Mutating a minibinder against a DUF4365 protein

The target is a DUF4365 domain-containing protein from Lactobacillales.

Target sequence: MKTKLTKQLESTLYQYCLEQGAYVVEEVAMPADKGIVDTLSYQQLPDGQIEWRCYELKVTKADFHSKAKLSFIGHYNYFVLPQQLYLEVQSEIPDHIGVLIYRAFDQRALELAPQPLRTSGFLTVAKKAQRQDLQVEQTPLISHFITSLFVRSIKPSV

Starting minibinder sequence: QAFLSPEEEEEFDEEFVEIIDEALEEMEEIAENGENSDEELEEVEDEAEEELEELLSKYFPKAPRYQIGFVLKFIRLIIRGARNAIVRR

Every structure and every verdict on binding here comes from computation, and none from experiment.

Problem: The binder's A63 sits in a loop and rests against the target's F150. What does A63→D do?

Solution: Predicted affinity falls, so the starting sequence remains the working design. D63 has no stable contact, and the binder's Q67 also leaves target F150, though its Y66 now reaches that ring. A charged carboxylate is probably a poor neighbor for an aromatic face.

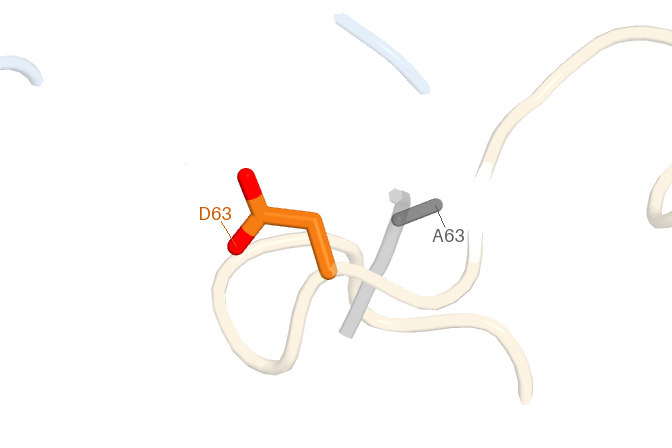
A63→D, with the old binder overlaid on the new pose and no target residue near enough to draw; close-ups show old side chains in gray, new ones in orange and target residues in blue. These views use one predicted model apiece and draw its polar contacts as dashes; a bond that most other predictions lack is treated as absent in the text.

Problem: R88, at the end of the binder's third helix, only grazes the target's D47. How does R88→L fare?

Solution: Predicted affinity is about the same, and R88 stays. Leucine finds no lasting partner, and the result suggests that the opposite charges were contributing little.

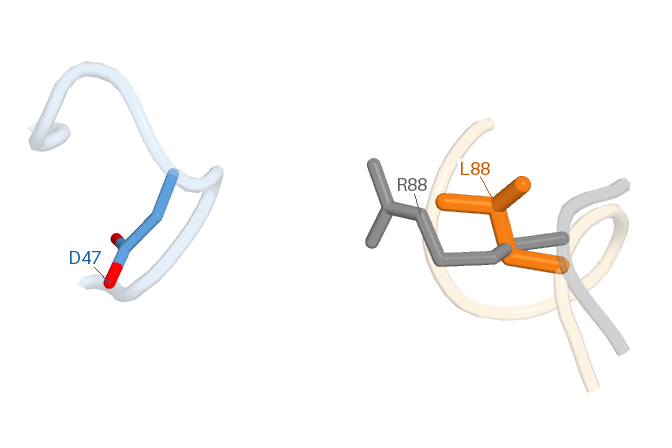
R88→L beside the target's D47.

Problem: What if R88→E reverses the charge at that glancing contact with the target's D47?

Solution: The calculation is indifferent, and the mutation is dropped. Glutamate holds no contact with the target either, so this position seems too peripheral for charge to matter much.

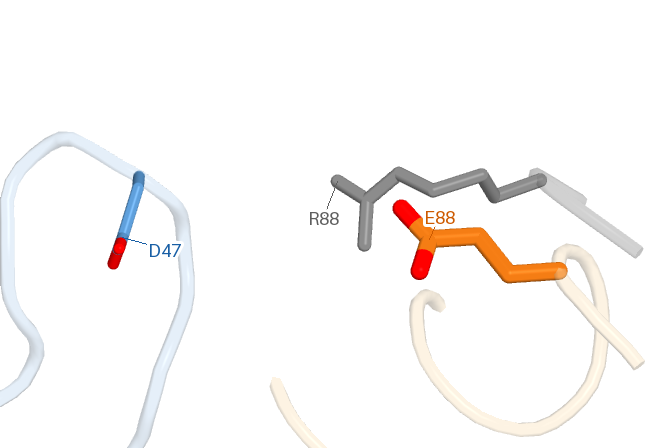
R88→E beside the target's D47.

Problem: I78, in the binder's third helix, lies against the target's Y42 and I142. What comes of trimming it with I78→V?

Solution: This is a predicted gain, and V78 enters the working design. Valine keeps both partners. The binder's L77 picks up target Q44, while its F12 loses target S143. A smaller hydrophobic side chain may let the helix settle more comfortably.

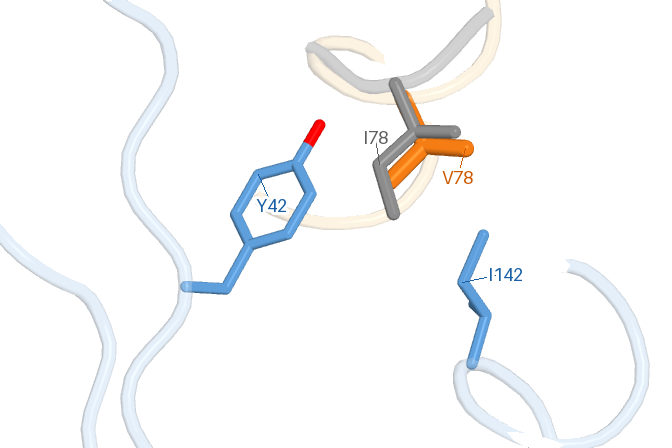
I78→V with the target's Y42 and I142.

Problem: The binder's first-helix I20 touches target T139, its loop residue A63 touches target F150, and its third-helix V71 meets target I146, L149 and F150. What happens with I20→V + A63→S + V71→D?

Solution: The mutant is strongly disfavored by the calculation and is set aside. It cannot be placed reliably on the target. Putting aspartate among three hydrophobic side chains is the likeliest cause, although the mutations are not tested separately.

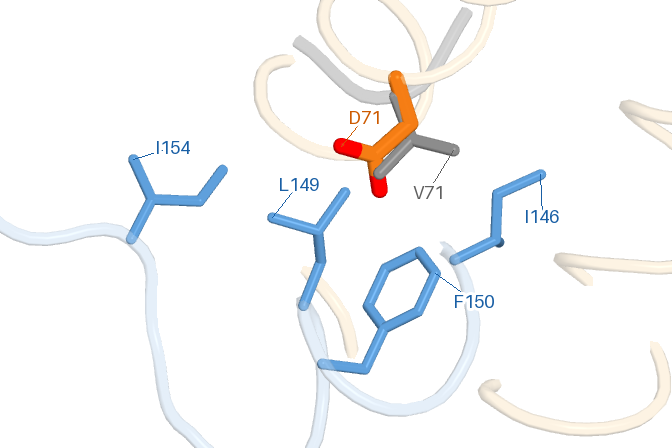
V71→D overlaid on the earlier design's pose, with the target's I146, L149, F150 and I154.

Problem: L56, in the binder's second helix, contacts target F150. On its third helix, Q67 contacts target F150 and I154, and L77 contacts target Y23, Y42 and Q44. How does L56→D + Q67→E + L77→F compare?

Solution: Predicted affinity is far lower, and none of the three is kept. No trustworthy bound arrangement emerges. Two new negative charges near target F150 could be costly to bury, and the bulkier ring at binder position 77 may also contribute.

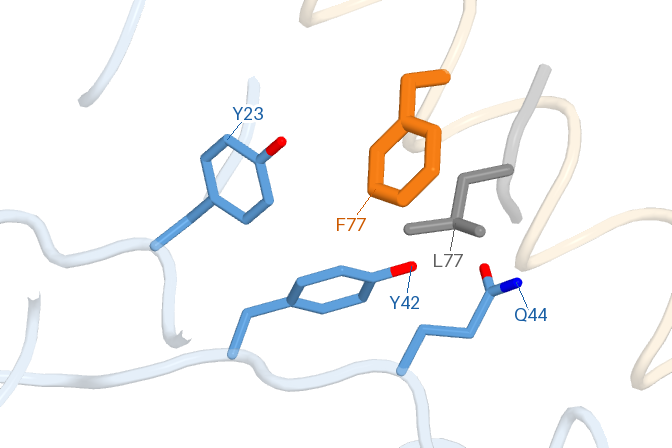
L77→F with the target's Y23, Y42 and Q44.

Problem: The binder's terminal Q1 brushes target F150 and V151, its L56 leans on target F150, and its third-helix F70 covers target Y23 and L149. What is the effect of Q1→R + L56→Q + F70→M?

Solution: A large predicted loss leaves the working design unchanged. The model is unsure where this mutant sits. A polar residue at position 56 might disturb the binder's hydrophobic packing, and methionine lacks the flat ring of F70, but the blame cannot be assigned to one mutation.

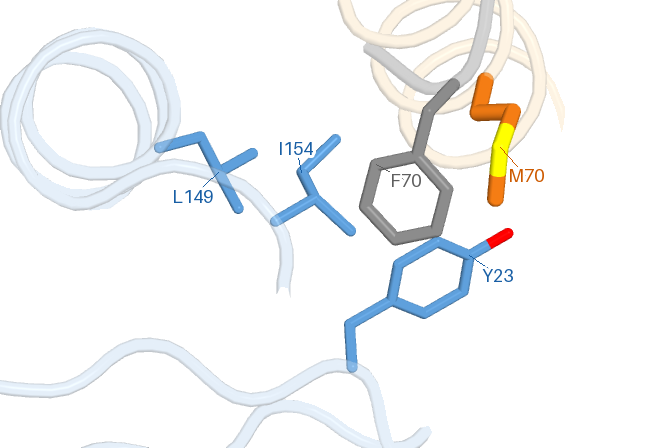
F70→M overlaid on the earlier design's pose, with the target's Y23, L149 and I154.

Problem: D13, in the binder's first helix, hydrogen-bonds to the target's S143 and H144. Where does D13→S lead?

Solution: Predicted affinity rises, and S13 is carried forward. Serine keeps only the bond to S143, but the binder's E9 now meets target T147 and its F12 regains target S143. A small neutral hydroxyl may let the helices fit together better while avoiding the cost of stripping water from a charge.

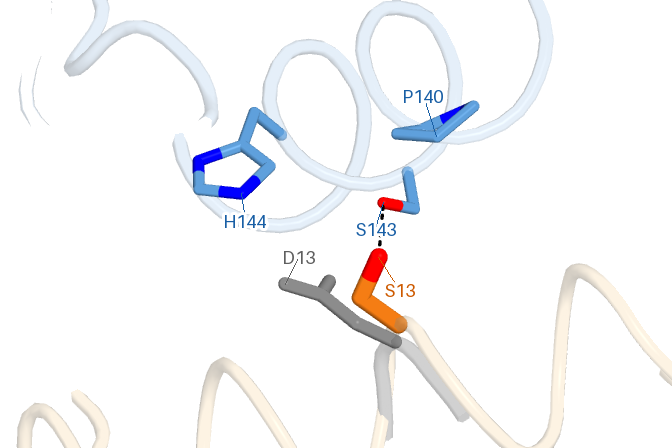
D13→S with the target's P140, S143 and H144.

Problem: The binder's loop residue F60 lies against target T147 and F150. In its third helix, I75 touches target I146, and V78 touches target Y42 and I142. What does F60→R + I75→V + V78→M bring?

Solution: The predicted effect is strongly negative, so the mutant is discarded. R60 touches target F150 and bonds to its backbone but loses T147. V75 keeps target I146, while M78 keeps target I142 and loses Y42. The binder's first helix also sheds contacts. The new hydrogen bond apparently cannot offset the disrupted packing, whichever mutation is responsible.

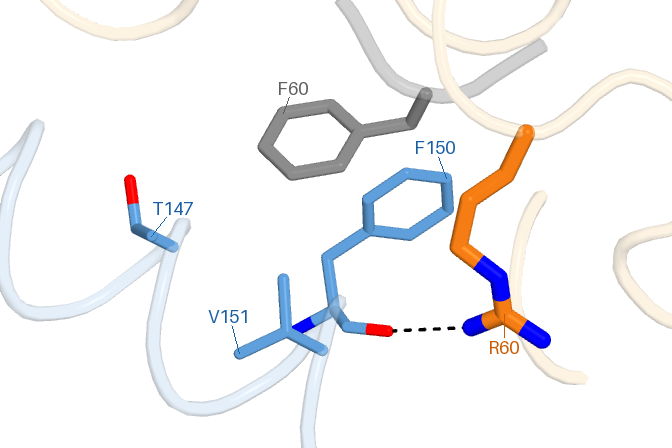
F60→R with the target's T147, F150 and V151.

Problem: F74, in the binder's third helix, nestles among the target's Y23, Y42, I142, F145 and I146. What does adding a hydroxyl with F74→Y do?

Solution: Predicted affinity falls sharply, and F74 stays. The calculation finds no dependable placement for the mutant. This largely hydrophobic pocket probably offers the hydroxyl too little room or no suitable hydrogen-bond partner.

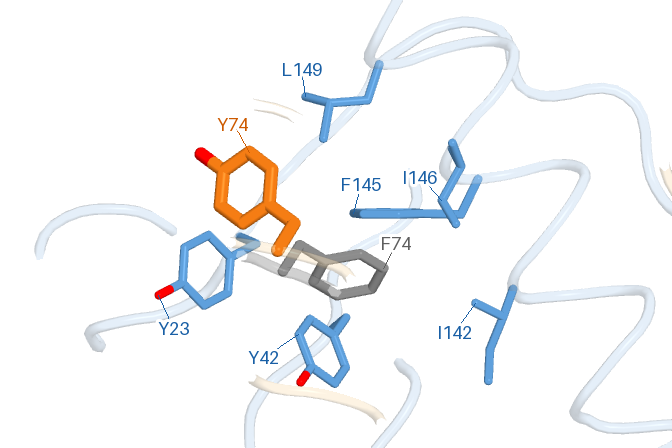
F74→Y with the target's Y23, Y42, I142, F145, I146 and L149.

Problem: The binder's V71 sits against the target's I146, L149 and F150. How does the larger but still hydrophobic V71→L fare?

Solution: It is a large predicted loss and is not adopted. Leucine touches the same residues, while the binder's F70 loses target I154 and its Q67 gains a hydrogen bond to target S153. These contacts hardly explain so large an effect, though the extra bulk may wedge the surfaces apart.

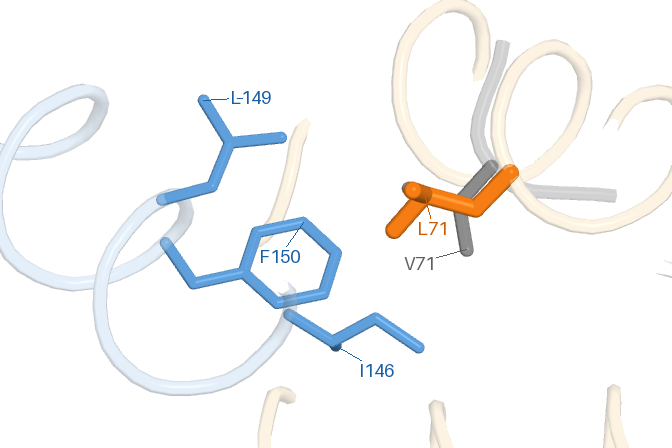
V71→L, with the old binder overlaid on the new pose, beside the target's I146, L149 and F150.

Problem: F3, in the binder's opening loop, rests on the target's V151. What follows from F3→H?

Solution: Predicted affinity barely moves, and the working design keeps F3. The more polar histidine only skims V151, which suggests that this contact bears little weight.

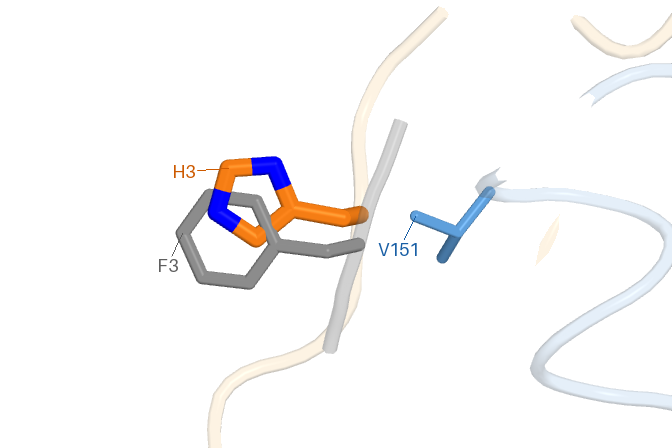
F3→H beside the target's V151.

Problem: The binder's A63 touches target F150 from its loop. What happens when A63→P constrains the backbone there?

Solution: The calculation disfavors it, so alanine remains. Proline still touches F150, and the binder's L4 replaces its E9 against target T147. Taken with the aspartate result, this hints that the loop prefers a small, uncharged residue with ordinary backbone geometry.

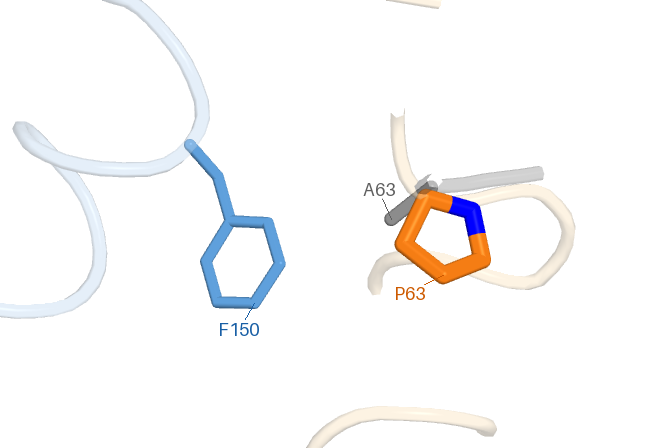
A63→P beside the target's F150.

Problem: The binder's S13 hydrogen-bonds to the target's S143. What does removing its hydroxyl with S13→A do?

Solution: Predicted affinity is lower, and serine is retained. Alanine scarcely reaches S143, and the binder's E9 loses target T147. Serine's advantage therefore seems to involve its hydrogen bond and not just its small size.

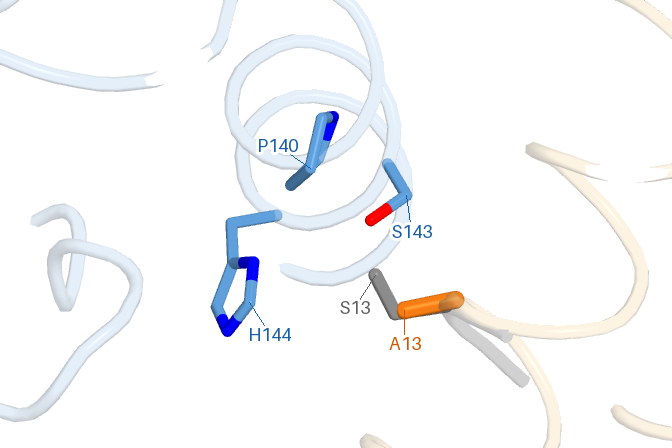
S13→A with the target's P140, S143 and H144.

Problem: V71→Q puts an amide where the binder's valine meets target I146, L149 and F150. How does the calculation respond?

Solution: The mutation is heavily disfavored, and V71 stays. Glutamine loses target I146. The binder's Q67 gains a bond to target S153, but its F12, S13 and F70 lose target I146, S143 and Y23, respectively. Together with leucine and the aspartate-containing mutant, this points to a site that needs something both compact and nonpolar.

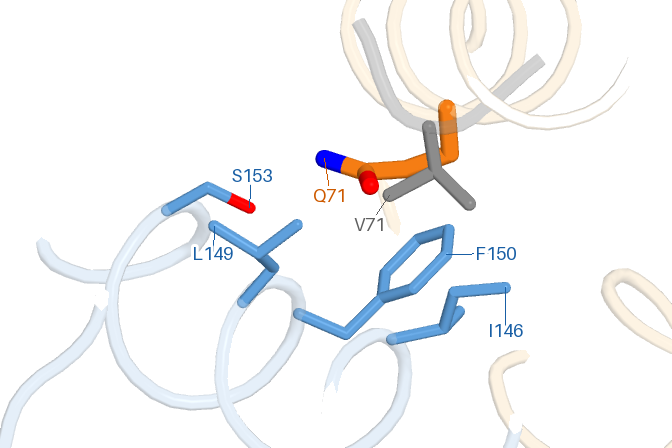
V71→Q with the target's I146, L149, F150 and S153.

Problem: Along the binder's third helix, Q67 touches target F150 and bonds to the backbone of target L149, I75 touches target I146, and G81 grazes target Q44. What comes of Q67→K + I75→L + G81→S?

Solution: The predicted effect is positive, and all three join the working design. K67 bonds to the backbone of target F150 and R152 and lies against F150 and I154. L75 keeps target I146, although the binder's F74 loses it, and S81 lightly brushes target Y42, Q44, G48 and I50. Lysine may suit the exposed carbonyls where the target helix ends, but no mutant isolates its share.

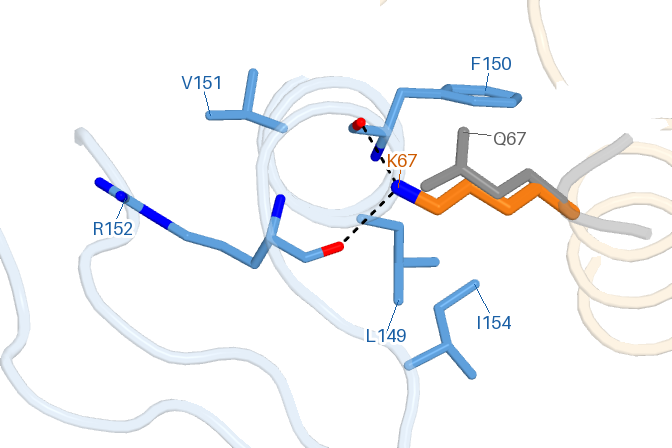
Q67→K with the target's L149, F150, V151, R152 and I154.

Problem: The binder's S13 bonds to target S143, its K67 to the backbone of target F150 and R152, and its L75 touches target I146. What about S13→T + K67→V + L75→Y?

Solution: Predicted affinity falls steeply, and the working design stands. T13 keeps its bond and adds target P140, and the binder's E9 gains bonds to target H144 and T147. However, V67 touches target F150 and S153 without the backbone bonds, and Y75 has no lasting contact. The losses at 67 and 75 are plausible causes, though threonine cannot be cleared.

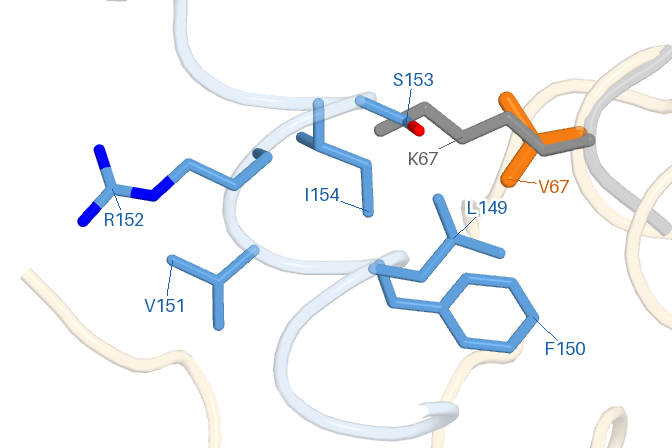
K67→V with the target's L149, F150, V151, R152, S153 and I154.

Problem: Y66, early in the binder's third helix, has no consistent contact with the target. What does Y66→R change?

Solution: The predicted effect is neutral, and Y66 is kept. Arginine also finds no stable partner, so the position probably lies outside the main interface.

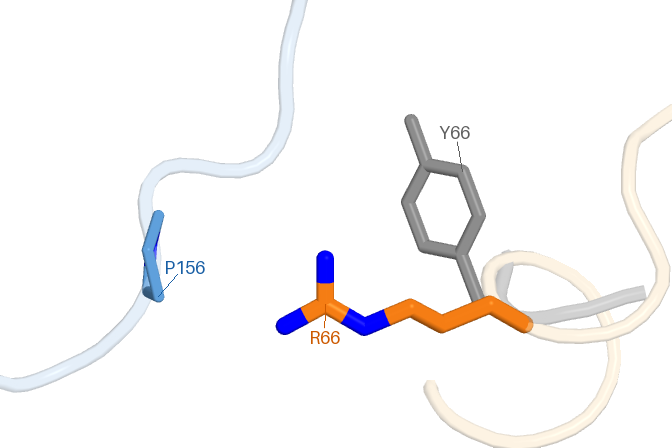
Y66→R beside the target's P156.

The best design overall carries D13→S + Q67→K + I75→L + I78→V + G81→S. Its predicted affinity is far higher than that of the start, and its interface is modelled with confidence.

Final sequence: QAFLSPEEEEEFSEEFVEIIDEALEEMEEIAENGENSDEELEEVEDEAEEELEELLSKYFPKAPRYKIGFVLKFLRLVIRSARNAIVRR

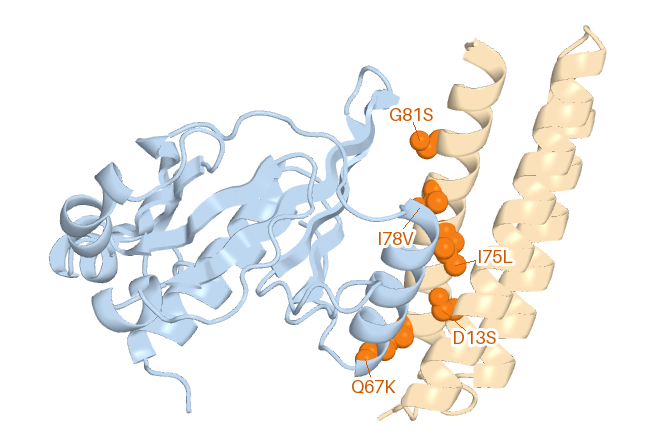
The final complex, with the target in pale blue, the binder in pale orange and side chains that differ from the start as orange spheres.

Against this target, the predictions favor a closely fitted hydrophobic face over the target's helix residues I142, F145, I146, L149 and F150 and its strand residues Y23 and Y42. The binder's third helix supplies much of it, with a compact valine preferred at 71, phenylalanine over tyrosine at 74, and valine over isoleucine at 78, flanked by F70, L75 and L77. The binder's L56, F60, A63 and I68 surround target F150 with nonpolar side chains, while its F12, F16, V17 and I20 extend the packing toward target T139.

The favored polar contacts are a serine at binder position 13, bonding to target S143, and possibly a lysine at 67, reaching the target backbone, although the lysine is favored only in company with L75 and S81. The tested swaps at binder positions 3, 66 and 88 make little predicted difference. The calculations argue against acidic residues around target F150, proline at binder position 63, extra bulk or polarity at 71, and a hydroxyl on the ring at 74.